The target is a response regulator receiver protein from Pseudomonadota, possibly just one domain of it.

Target sequence: MQKILVVDDDLVVLATISMGLRQAGYQVLQVDSGELAVQICKRENPDLAILDIRMPGMSGFEVAEVLRRVSKTPFIFLSAYSDEESVQSAKELGALGYLVKPVEIRRLVPAIEIALARAEDMEKLEDINSNLVVAMEGSREIDVAIGIIMQCHRLSRADAFKTLRTYARSQRVKINAVAQRVISGEDILLRC

Starting minibinder sequence: SNSPAYRGFLKREAAFEKRSKAIGRREVKKLYAQNSLDGLQRFNRYMHARSTRFYGREAARAAQ

The two are predicted to dock like this:
């Protein structure tokens, strides 16, 4: 069950969205301030935060700034404003969506699902990028492993790399670690 | 700024927000007890339109 944090100082908006999302099958946490939103993100680790932009005290943009630094909680904005500057600011903060109030629950749910899918894809990409940084540092080892796989399985270079990468992902280990095992002759990938 | 017109706006805005919160508390309590999502969505649209009218009137006042 996906856990959604709803942040809005408007009681009517907060109640409407919280009821609608609960009826749609989400677990909903609701707060009426930016300060509470930051605390709840740290404690409860919601899967997505829906942030109002204009709130007394800490604004939604300020909440997003903090979340980027101290939490990996993804977020979308729900705002009364659709001006180009506000949308651009949201994009620069890494928001996974921007919706203009009032919004129907029927439109909000698909936006949440898209944001959740984007967040999952970004997490997977970060894992790939970390593996690529390590691979660049140990590219000689990876090249040797690719060559071994190419010969053992009669694969193109591209297909051998994909095989190595796919195995590393399936085992949730770094590609360099798999390459070292291939070189040492210990791995199932070498069953010639 | 600190102009008398701007201070007048701030007072009217504060009064509008206070009244809006009172209306919202009352209606949300009723509609939530009824488990009425459709009612909450209609009321939310009404409150948004009400706010749009208030700020539209304030913009017109400032343009004079």
């Amino acid at each position: 069950m996906q856990k959604i944090l709803v942040v809005d100082d408007d009681l009517v908006v907060l109640a409407t969205i919280s009821m609608g999302l609960r009826q749609a099958g989400y677990q909903v946490l609701q707060v009426d301030s930016g300060e509470l939103a930051v605390q709840i993100c740290k404690r409860e680790n919601p899967d997505l935060a829906i942030l109002d932009i204009r709130m007394p005290g800490m604004s939604g943009f300020e909440v997003a700034e903090v979340l980027r630094r101290v939490s990996k909680t993804p977020f979308i904005f729900l705002s009364a404003y659709s001006d180009e500057e506000s949308v651009q600011s949201a994009k620069e903060l890494g928001a996974l969506g921007y919706l203009v109030k009032p919004v129907e629950i029927r439109r909000l749910v698909p936006a949440i699902e898209i944001a959740l899918a984007r967040a999952e894809d970004m997490e997977k990409l970060e894992d790939i990028n970390s593996n690529l940084v390590v691979a660049m540092e140990g590219s000689r080892e990876i090249d040797v492993a690719i060559g071994i796989i190419m010969q053992c399985h009669r694969l193109s270079r591209a297909d051998a790399f994909k095989t190595l990468r796919t195995y590393a992902r399936s085992q949730r280990v770094k590609i360099n670690a798999v390459a070292q095992r291939v070189i040492s002759g210990e791995d199932i990938l070498l069953r010639c | 700024s600190n102009s008398p017109a701007y201070r007048g706006f701030l007072k009217r805005e504060a009064a509008f927000e206070k009244r809006s919160k009172a209306i919202g508390r009352r209606e949300v309590k009723k509609l939530y007890a009824q488990n009425s999502l459709d009612g909450l969505q209609r009321f939310n649209r009404y409150m948004h339109a009400r706010s749009t009218r208030f700020y539209g009137r304030e913009a017109a006042r400032a343009a004079q």

All structures and changes in binding described here came from computation, not experiment.

The first mutant carried Leu40Val in the binder's second helix, and it was predicted to diminish binding sharply. Leu40 had rested against Ala15, Thr16 and Met19 of a target helix, with a backbone hydrogen bond to Thr16. With valine, the binder could no longer be placed reliably. Valine is shorter, branches next to the backbone and is less comfortable in a helix, so it probably could not fill the same space. The starting design remained the running best.

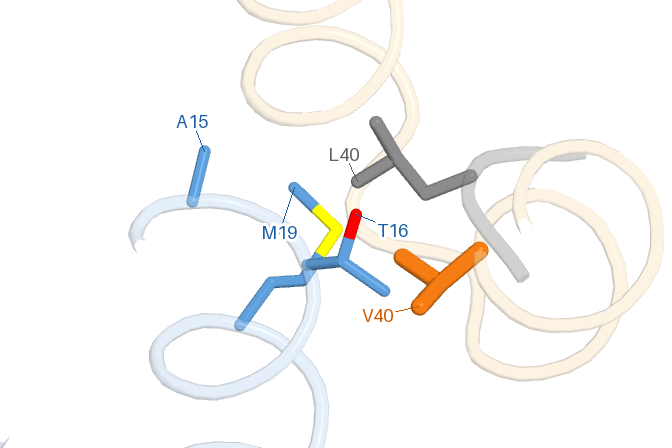
Leu40Val beside target Ala15, Thr16 and Met19, with the old side chain in gray, the new one in orange and target residues in blue. These views use one predicted model apiece and draw its polar contacts as dashes; some don't hold up in repeat predictions, and the text doesn't count them.

Arg25Ser, Val28Thr and Asn35Ala together gave a large predicted loss. In the first helix, Arg25 had lain against target Leu11, and Val28 against Leu11, Val12 and Ala15. Asn35, in the connecting loop, had hydrogen-bonded to target Gln23. The mutant had no dependable docked position, so its contacts were unknown. Threonine puts a hydroxyl where valine offered a methyl to a greasy patch, which is a plausible cost, but the other two mutations also removed contacting groups.

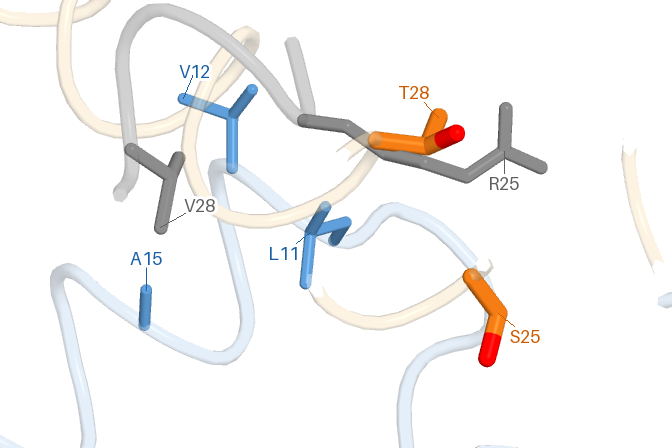
Val28Thr and Arg25Ser overlaid on the earlier design's pose, near target Leu11, Val12 and Ala15.

The mutant combining Tyr32Phe, Leu40Phe and Gln41Lys was far inferior by the score. Tyr32 had touched target Ala15 and Met19 and hydrogen-bonded to Arg22, while Gln41 had hydrogen-bonded to the backbone of target Ile105. Again the binding mode was uncertain. Phenylalanine at 32 lacks the hydroxyl, lysine at 41 cannot accept a hydrogen bond, and a rigid ring at 40 may be too bulky for the leucine's place. Any of these could have contributed.

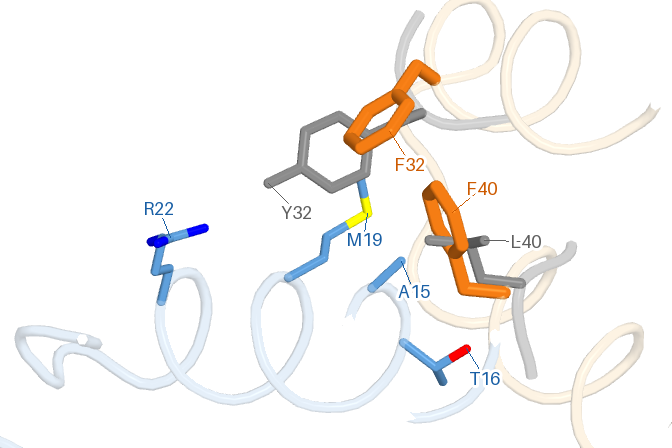
Leu40Phe and Tyr32Phe overlaid on the earlier design's pose, with target Ala15, Thr16, Met19 and Arg22.

Next came Arg19Glu, Lys29Pro and Phe43Leu, and the predicted effect was positive. Binder positions 19 and 29, in the first helix, had no persistent contact with the target before or after. Leu43, in the second helix, met target Val12 just as the phenylalanine had. Elsewhere, binder Met47 came into contact with Val12, and Arg25 drew away from Leu11. The smaller leucine may have let the second helix settle around Val12, although no mutant tested it alone. All three mutations were carried into the new running best.

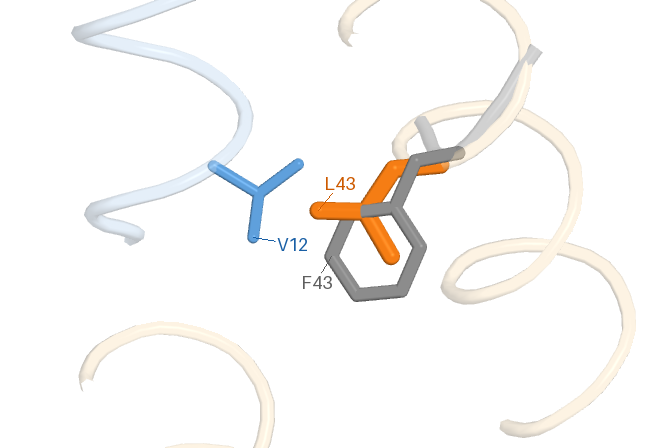
Phe43Leu next to target Val12.

Gly24Met, Gln41Met and Leu43Val were predicted to diminish binding greatly. Met24, in the first helix, reached target Leu11 and Val12, which glycine had only grazed, and Val43 still touched Val12. However, Met41 gave up the hydrogen bond to the Ile105 backbone for a faint contact with Thr16, and binder Val28 lost target Ala15. The methionine at 24 may have wedged the first helix away, or the missing hydrogen bond may have mattered more. Either way, the added hydrophobic contact did not make up the difference.

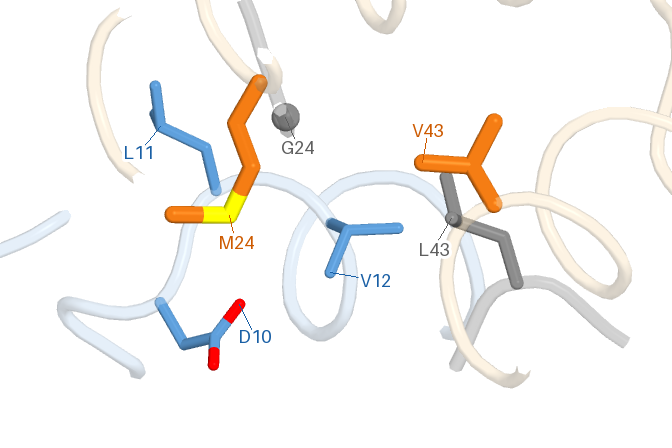
Gly24Met and Leu43Val with target Asp10, Leu11 and Val12.

A large predicted loss also followed Leu37Ile, Gln41Ile and Met47Ile, all in the second helix. Leu37 had spanned target Met19, Gly20, Gln23 and Ile105, whereas isoleucine kept only Met19 and Gln23. Ile41 had no hydrogen bond to Ile105 and merely brushed Thr16, and Ile47 hardly reached Val12. The bond from binder Asn35 to Gln23 disappeared too. Isoleucine carries its bulk close to the backbone, which may explain the poorer reach, but the cost could not be divided among the three sites.

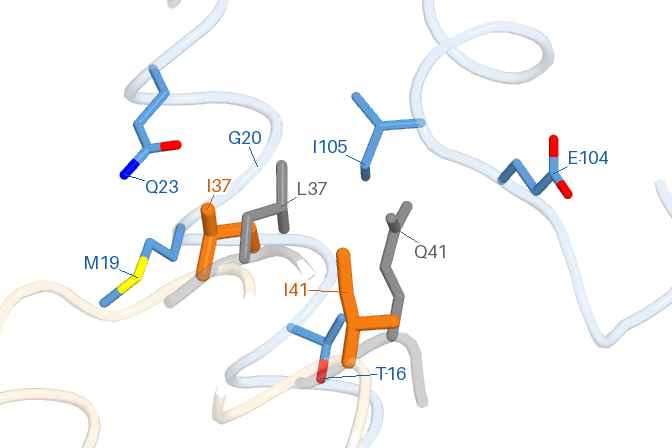
Leu37Ile and Gln41Ile among target Thr16, Met19, Gly20, Gln23, Glu104 and Ile105.

With Pro29Lys, Tyr32Glu and His48Thr, predicted binding was about unchanged. Position 29 still stayed clear of the target. Glu32 kept the tyrosine's contact with Met19 but not those with Ala15 and Arg22, and Thr48, in the second helix, lost the histidine's contact with target Pro102. Binder Arg25 returned to Leu11, while the hydrogen bonds from Asn35 and Gln41 vanished. The contacts did not explain why so many losses cost so little, though the result suggested that Tyr32 and His48 were not essential. The running best stayed as it was.

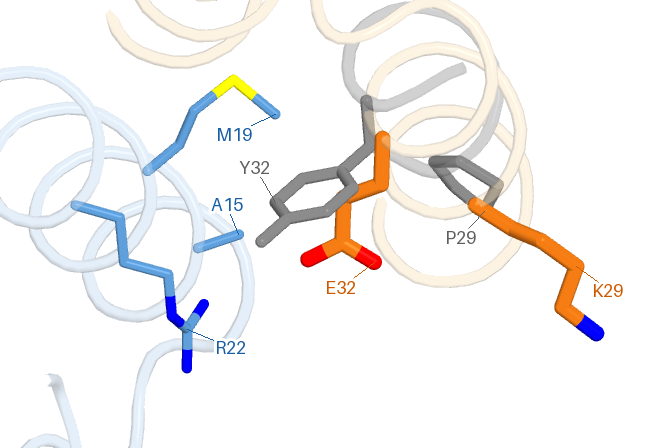
Tyr32Glu and Pro29Lys, shown with target Ala15, Met19 and Arg22.

For Arg25Gln, Leu40Lys and Gln41Glu, the predicted effect was strongly negative, and no trustworthy complex emerged. Arg25 had only skimmed target Leu11, and glutamate at 41 could in principle still accept a hydrogen bond from the Ile105 backbone. The likeliest cause was therefore Lys40, which brought a charge to the largely nonpolar surface of Ala15, Thr16 and Met19. That inference agreed with the earlier results at position 40.

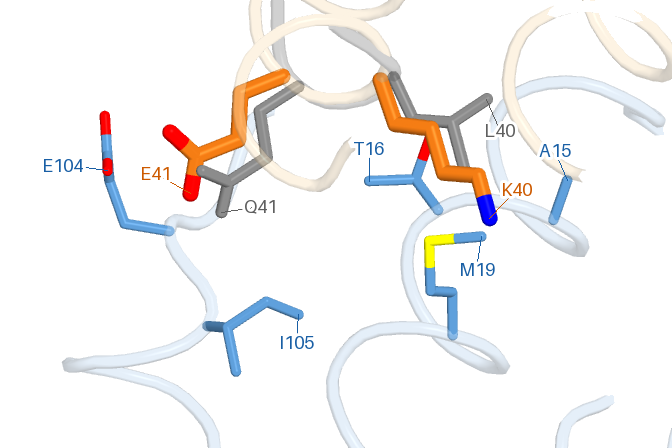
Leu40Lys and Gln41Glu overlaid on the earlier design's pose, near target Ala15, Thr16, Met19, Glu104 and Ile105.

Leu37Arg on its own was far inferior to the running best by the score. Of the leucine's partners, arginine retained only target Gln23, losing Met19, Gly20 and Ile105. Binder Gln41 also lost its hydrogen bond to Ile105. Because glycine has no side chain, Gly20 probably leaves a shallow hollow between hydrophobic neighbors, which would suit the branched tip of leucine much better than a long, charged group. Here the loss could be assigned to position 37 alone.

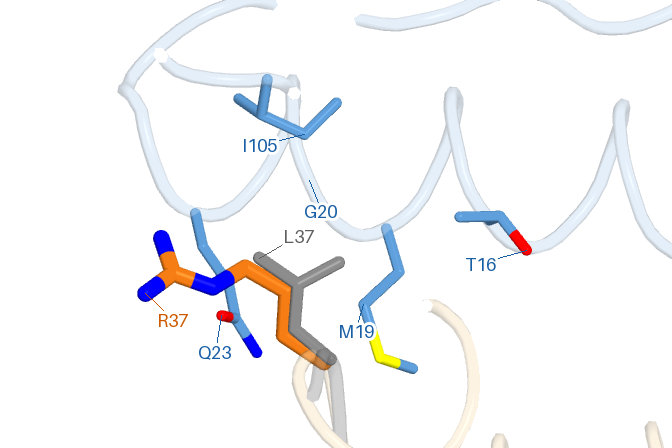
Leu37Arg with target Thr16, Met19, Gly20, Gln23 and Ile105.

The single mutation Gln41Arg was predicted to diminish binding. Arginine formed a salt bridge with target Glu104 in place of the hydrogen bond to the Ile105 backbone. Binder Tyr32 gained a hydrogen bond to target Gln30, but Asn35 lost its bond to Gln23 and Leu37 lost touch with Ile105. An exposed salt bridge competes with water and is often worth little, and this one apparently did not repay the disturbance around Ile105.

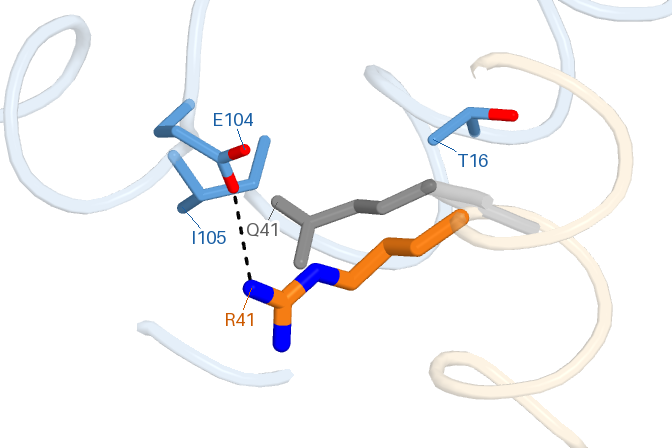
Gln41Arg beside target Thr16, Glu104 and Ile105.

Ser20Tyr, in the first helix, produced a predicted gain. Serine had made no lasting contact with the target, whereas tyrosine lay against Asp10, in a target loop, and hydrogen-bonded to it. A long ring ending in a hydroxyl is well suited to reaching a carboxylate at the rim of an interface, and it seemed to extend the binding surface without displacing anything. As the only mutation, it earned the credit, and Tyr20 joined the running best.

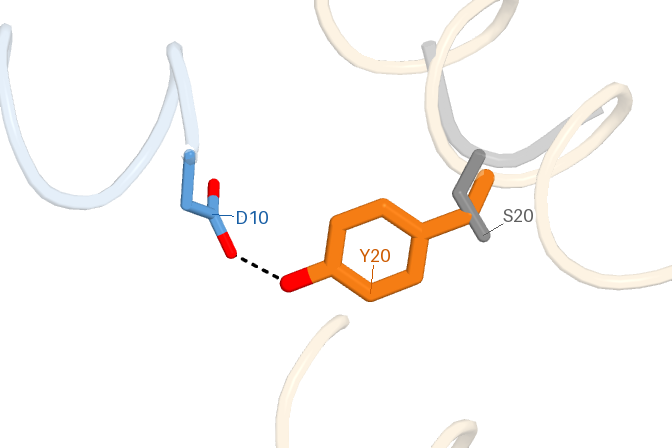
Ser20Tyr next to target Asp10.

The mutant with Glu17Leu, Tyr32Glu and Gln41Glu was superior by the score. Position 17, in the first helix, did not engage the target with either side chain. Glu32 only grazed Ala15 and Met19 and lacked the tyrosine's bond to Arg22, while Glu41 preserved the hydrogen bond to the Ile105 backbone. No new contact accounted for the gain. A carboxylate may accept a backbone NH more strongly than an amide does, and leucine may stabilize the binder's helix, but neither idea was tested separately. All three mutations were kept in the running best, and the tolerance of Glu41 pointed further toward Lys40 as the earlier problem.

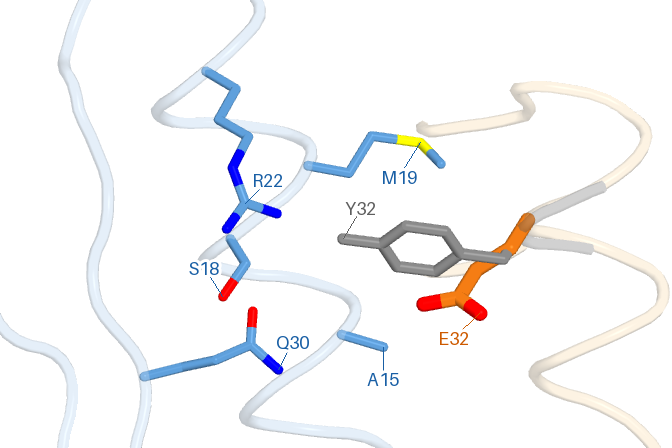
Tyr32Glu with target Ala15, Ser18, Met19, Arg22 and Gln30.

Asn35Met left predicted binding essentially level. By this stage the loop asparagine had only glancing contact with target Met19 and Gln23, and methionine did no more, although binder Glu32 settled against Met19. This edge position seemed to have little to gain from a hydrophobic side chain, and the mutation was not carried forward.

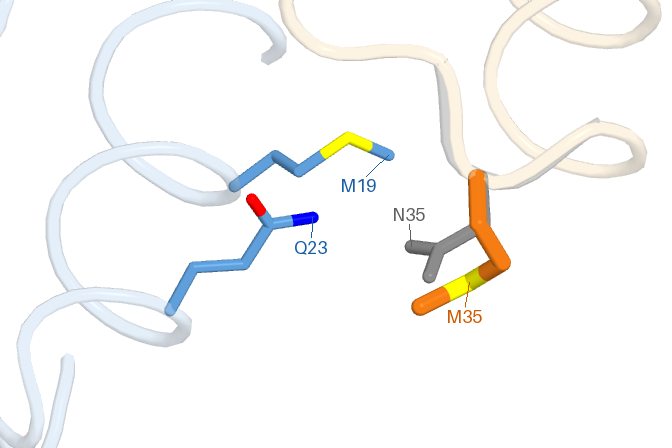
Asn35Met near target Met19 and Gln23.

Tyr20Met, Ser36Asp and Asn44Gln gave a predicted loss. Met20 lost both the packing and the hydrogen bond with target Asp10, and Asp36, in the loop, skimmed Met19 as serine had. In the second helix, Asn44 had sat against target Val12 and Thr16. The longer glutamine instead touched Pro102 and hydrogen-bonded to the backbone of Val103, while binder Glu32 gained contact with Met19. Giving up Tyr20 probably accounted for some of the loss, given its earlier benefit, so the effect of Gln44 itself remained unclear.

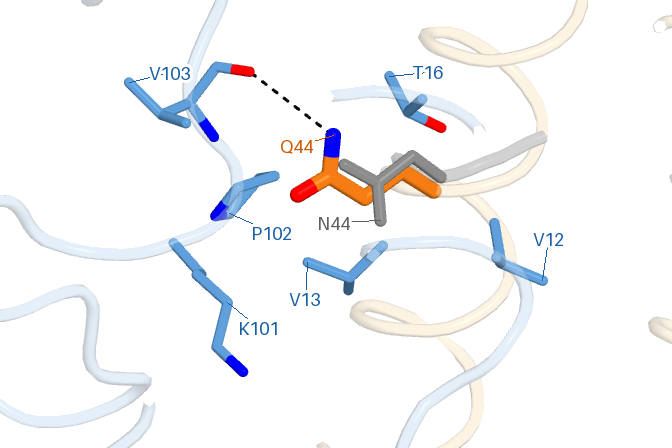
Asn44Gln among target Val12, Val13, Thr16, Lys101, Pro102 and Val103.

The predicted effect of Arg25Glu, Ser36Thr and Glu41Gln was negative. Positions 25 and 36 kept their marginal contacts with target Leu11 and Met19, respectively. The clear difference was at 41, where glutamine lay against Thr16 and no longer bonded to the Ile105 backbone. Since glutamine had made that bond in earlier designs, it may simply hold it less reliably than glutamate. The added negative charge at 25 could also have played a part.

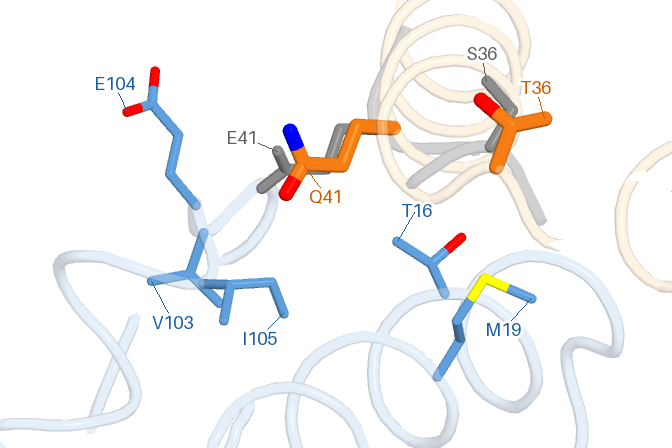
Glu41Gln and Ser36Thr with target Thr16, Met19, Val103, Glu104 and Ile105.

Leu37Phe, Leu40Asn and Glu41Pro were predicted to diminish binding severely, and the binder's position on the target became uncertain. Phenylalanine may have crowded the site between target Met19, Gly20, Gln23 and Ile105, and asparagine put a polar group where Leu40 had covered Ala15, Thr16 and Met19. Proline removed the side chain that bonded to Ile105 and could also have distorted the second helix. Their separate effects could not be distinguished.

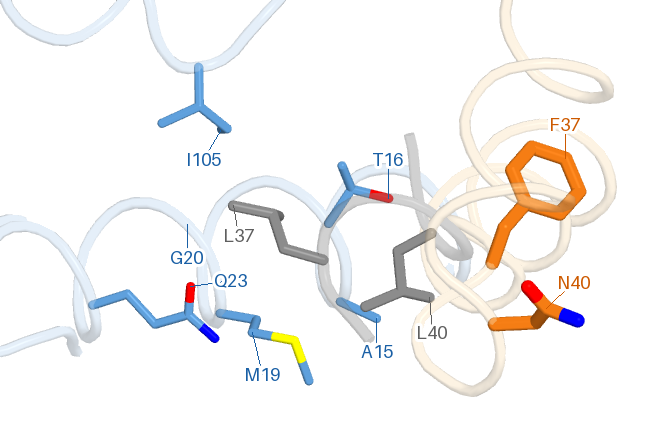
Leu37Phe and Leu40Asn overlaid on the earlier design's pose, with target Ala15, Thr16, Met19, Gly20, Gln23 and Ile105.

The best design overall was the running best established by the twelfth mutant, carrying Glu17Leu, Arg19Glu, Ser20Tyr, Lys29Pro, Tyr32Glu, Gln41Glu and Phe43Leu. It was far superior to the starting design by the score, and its interface was predicted with confidence.

Final sequence: SNSPAYRGFLKREAAFLKEYKAIGRREVPKLEAQNSLDGLERLNRYMHARSTRFYGREAARAAQ

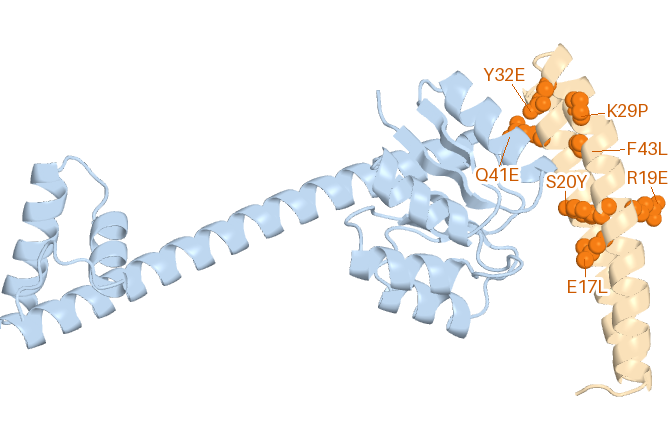
The whole final complex, with the target in pale blue, the binder in pale orange and side chains that differ from the start as orange spheres.

For this target, the predictions favor a hydrophobic center built on two binder leucines: Leu37 against target Met19, Gly20, Gln23 and Ile105, and Leu40 against Ala15, Thr16 and Met19. Binder Val28 covers Leu11, Val12 and Ala15, and Leu43, Asn44 and Met47 surround Val12, although these positions were only ever varied in combination. At the edges, the predictions favor tyrosine at 20 to reach target Asp10, and a hydrogen bond acceptor at 41, probably best as glutamate, for the Ile105 backbone. Binder Arg45 and His48 add contact with target Pro102, while positions 32, 35 and 48 appear more forgiving.

The clearest things to avoid are valine at 40, arginine at 37, and trading the backbone hydrogen bond at 41 for a salt bridge to target Glu104. More broadly, every mutant that replaced either central leucine showed a large predicted loss, so the predictions favor keeping both and seeking new contacts at the rim.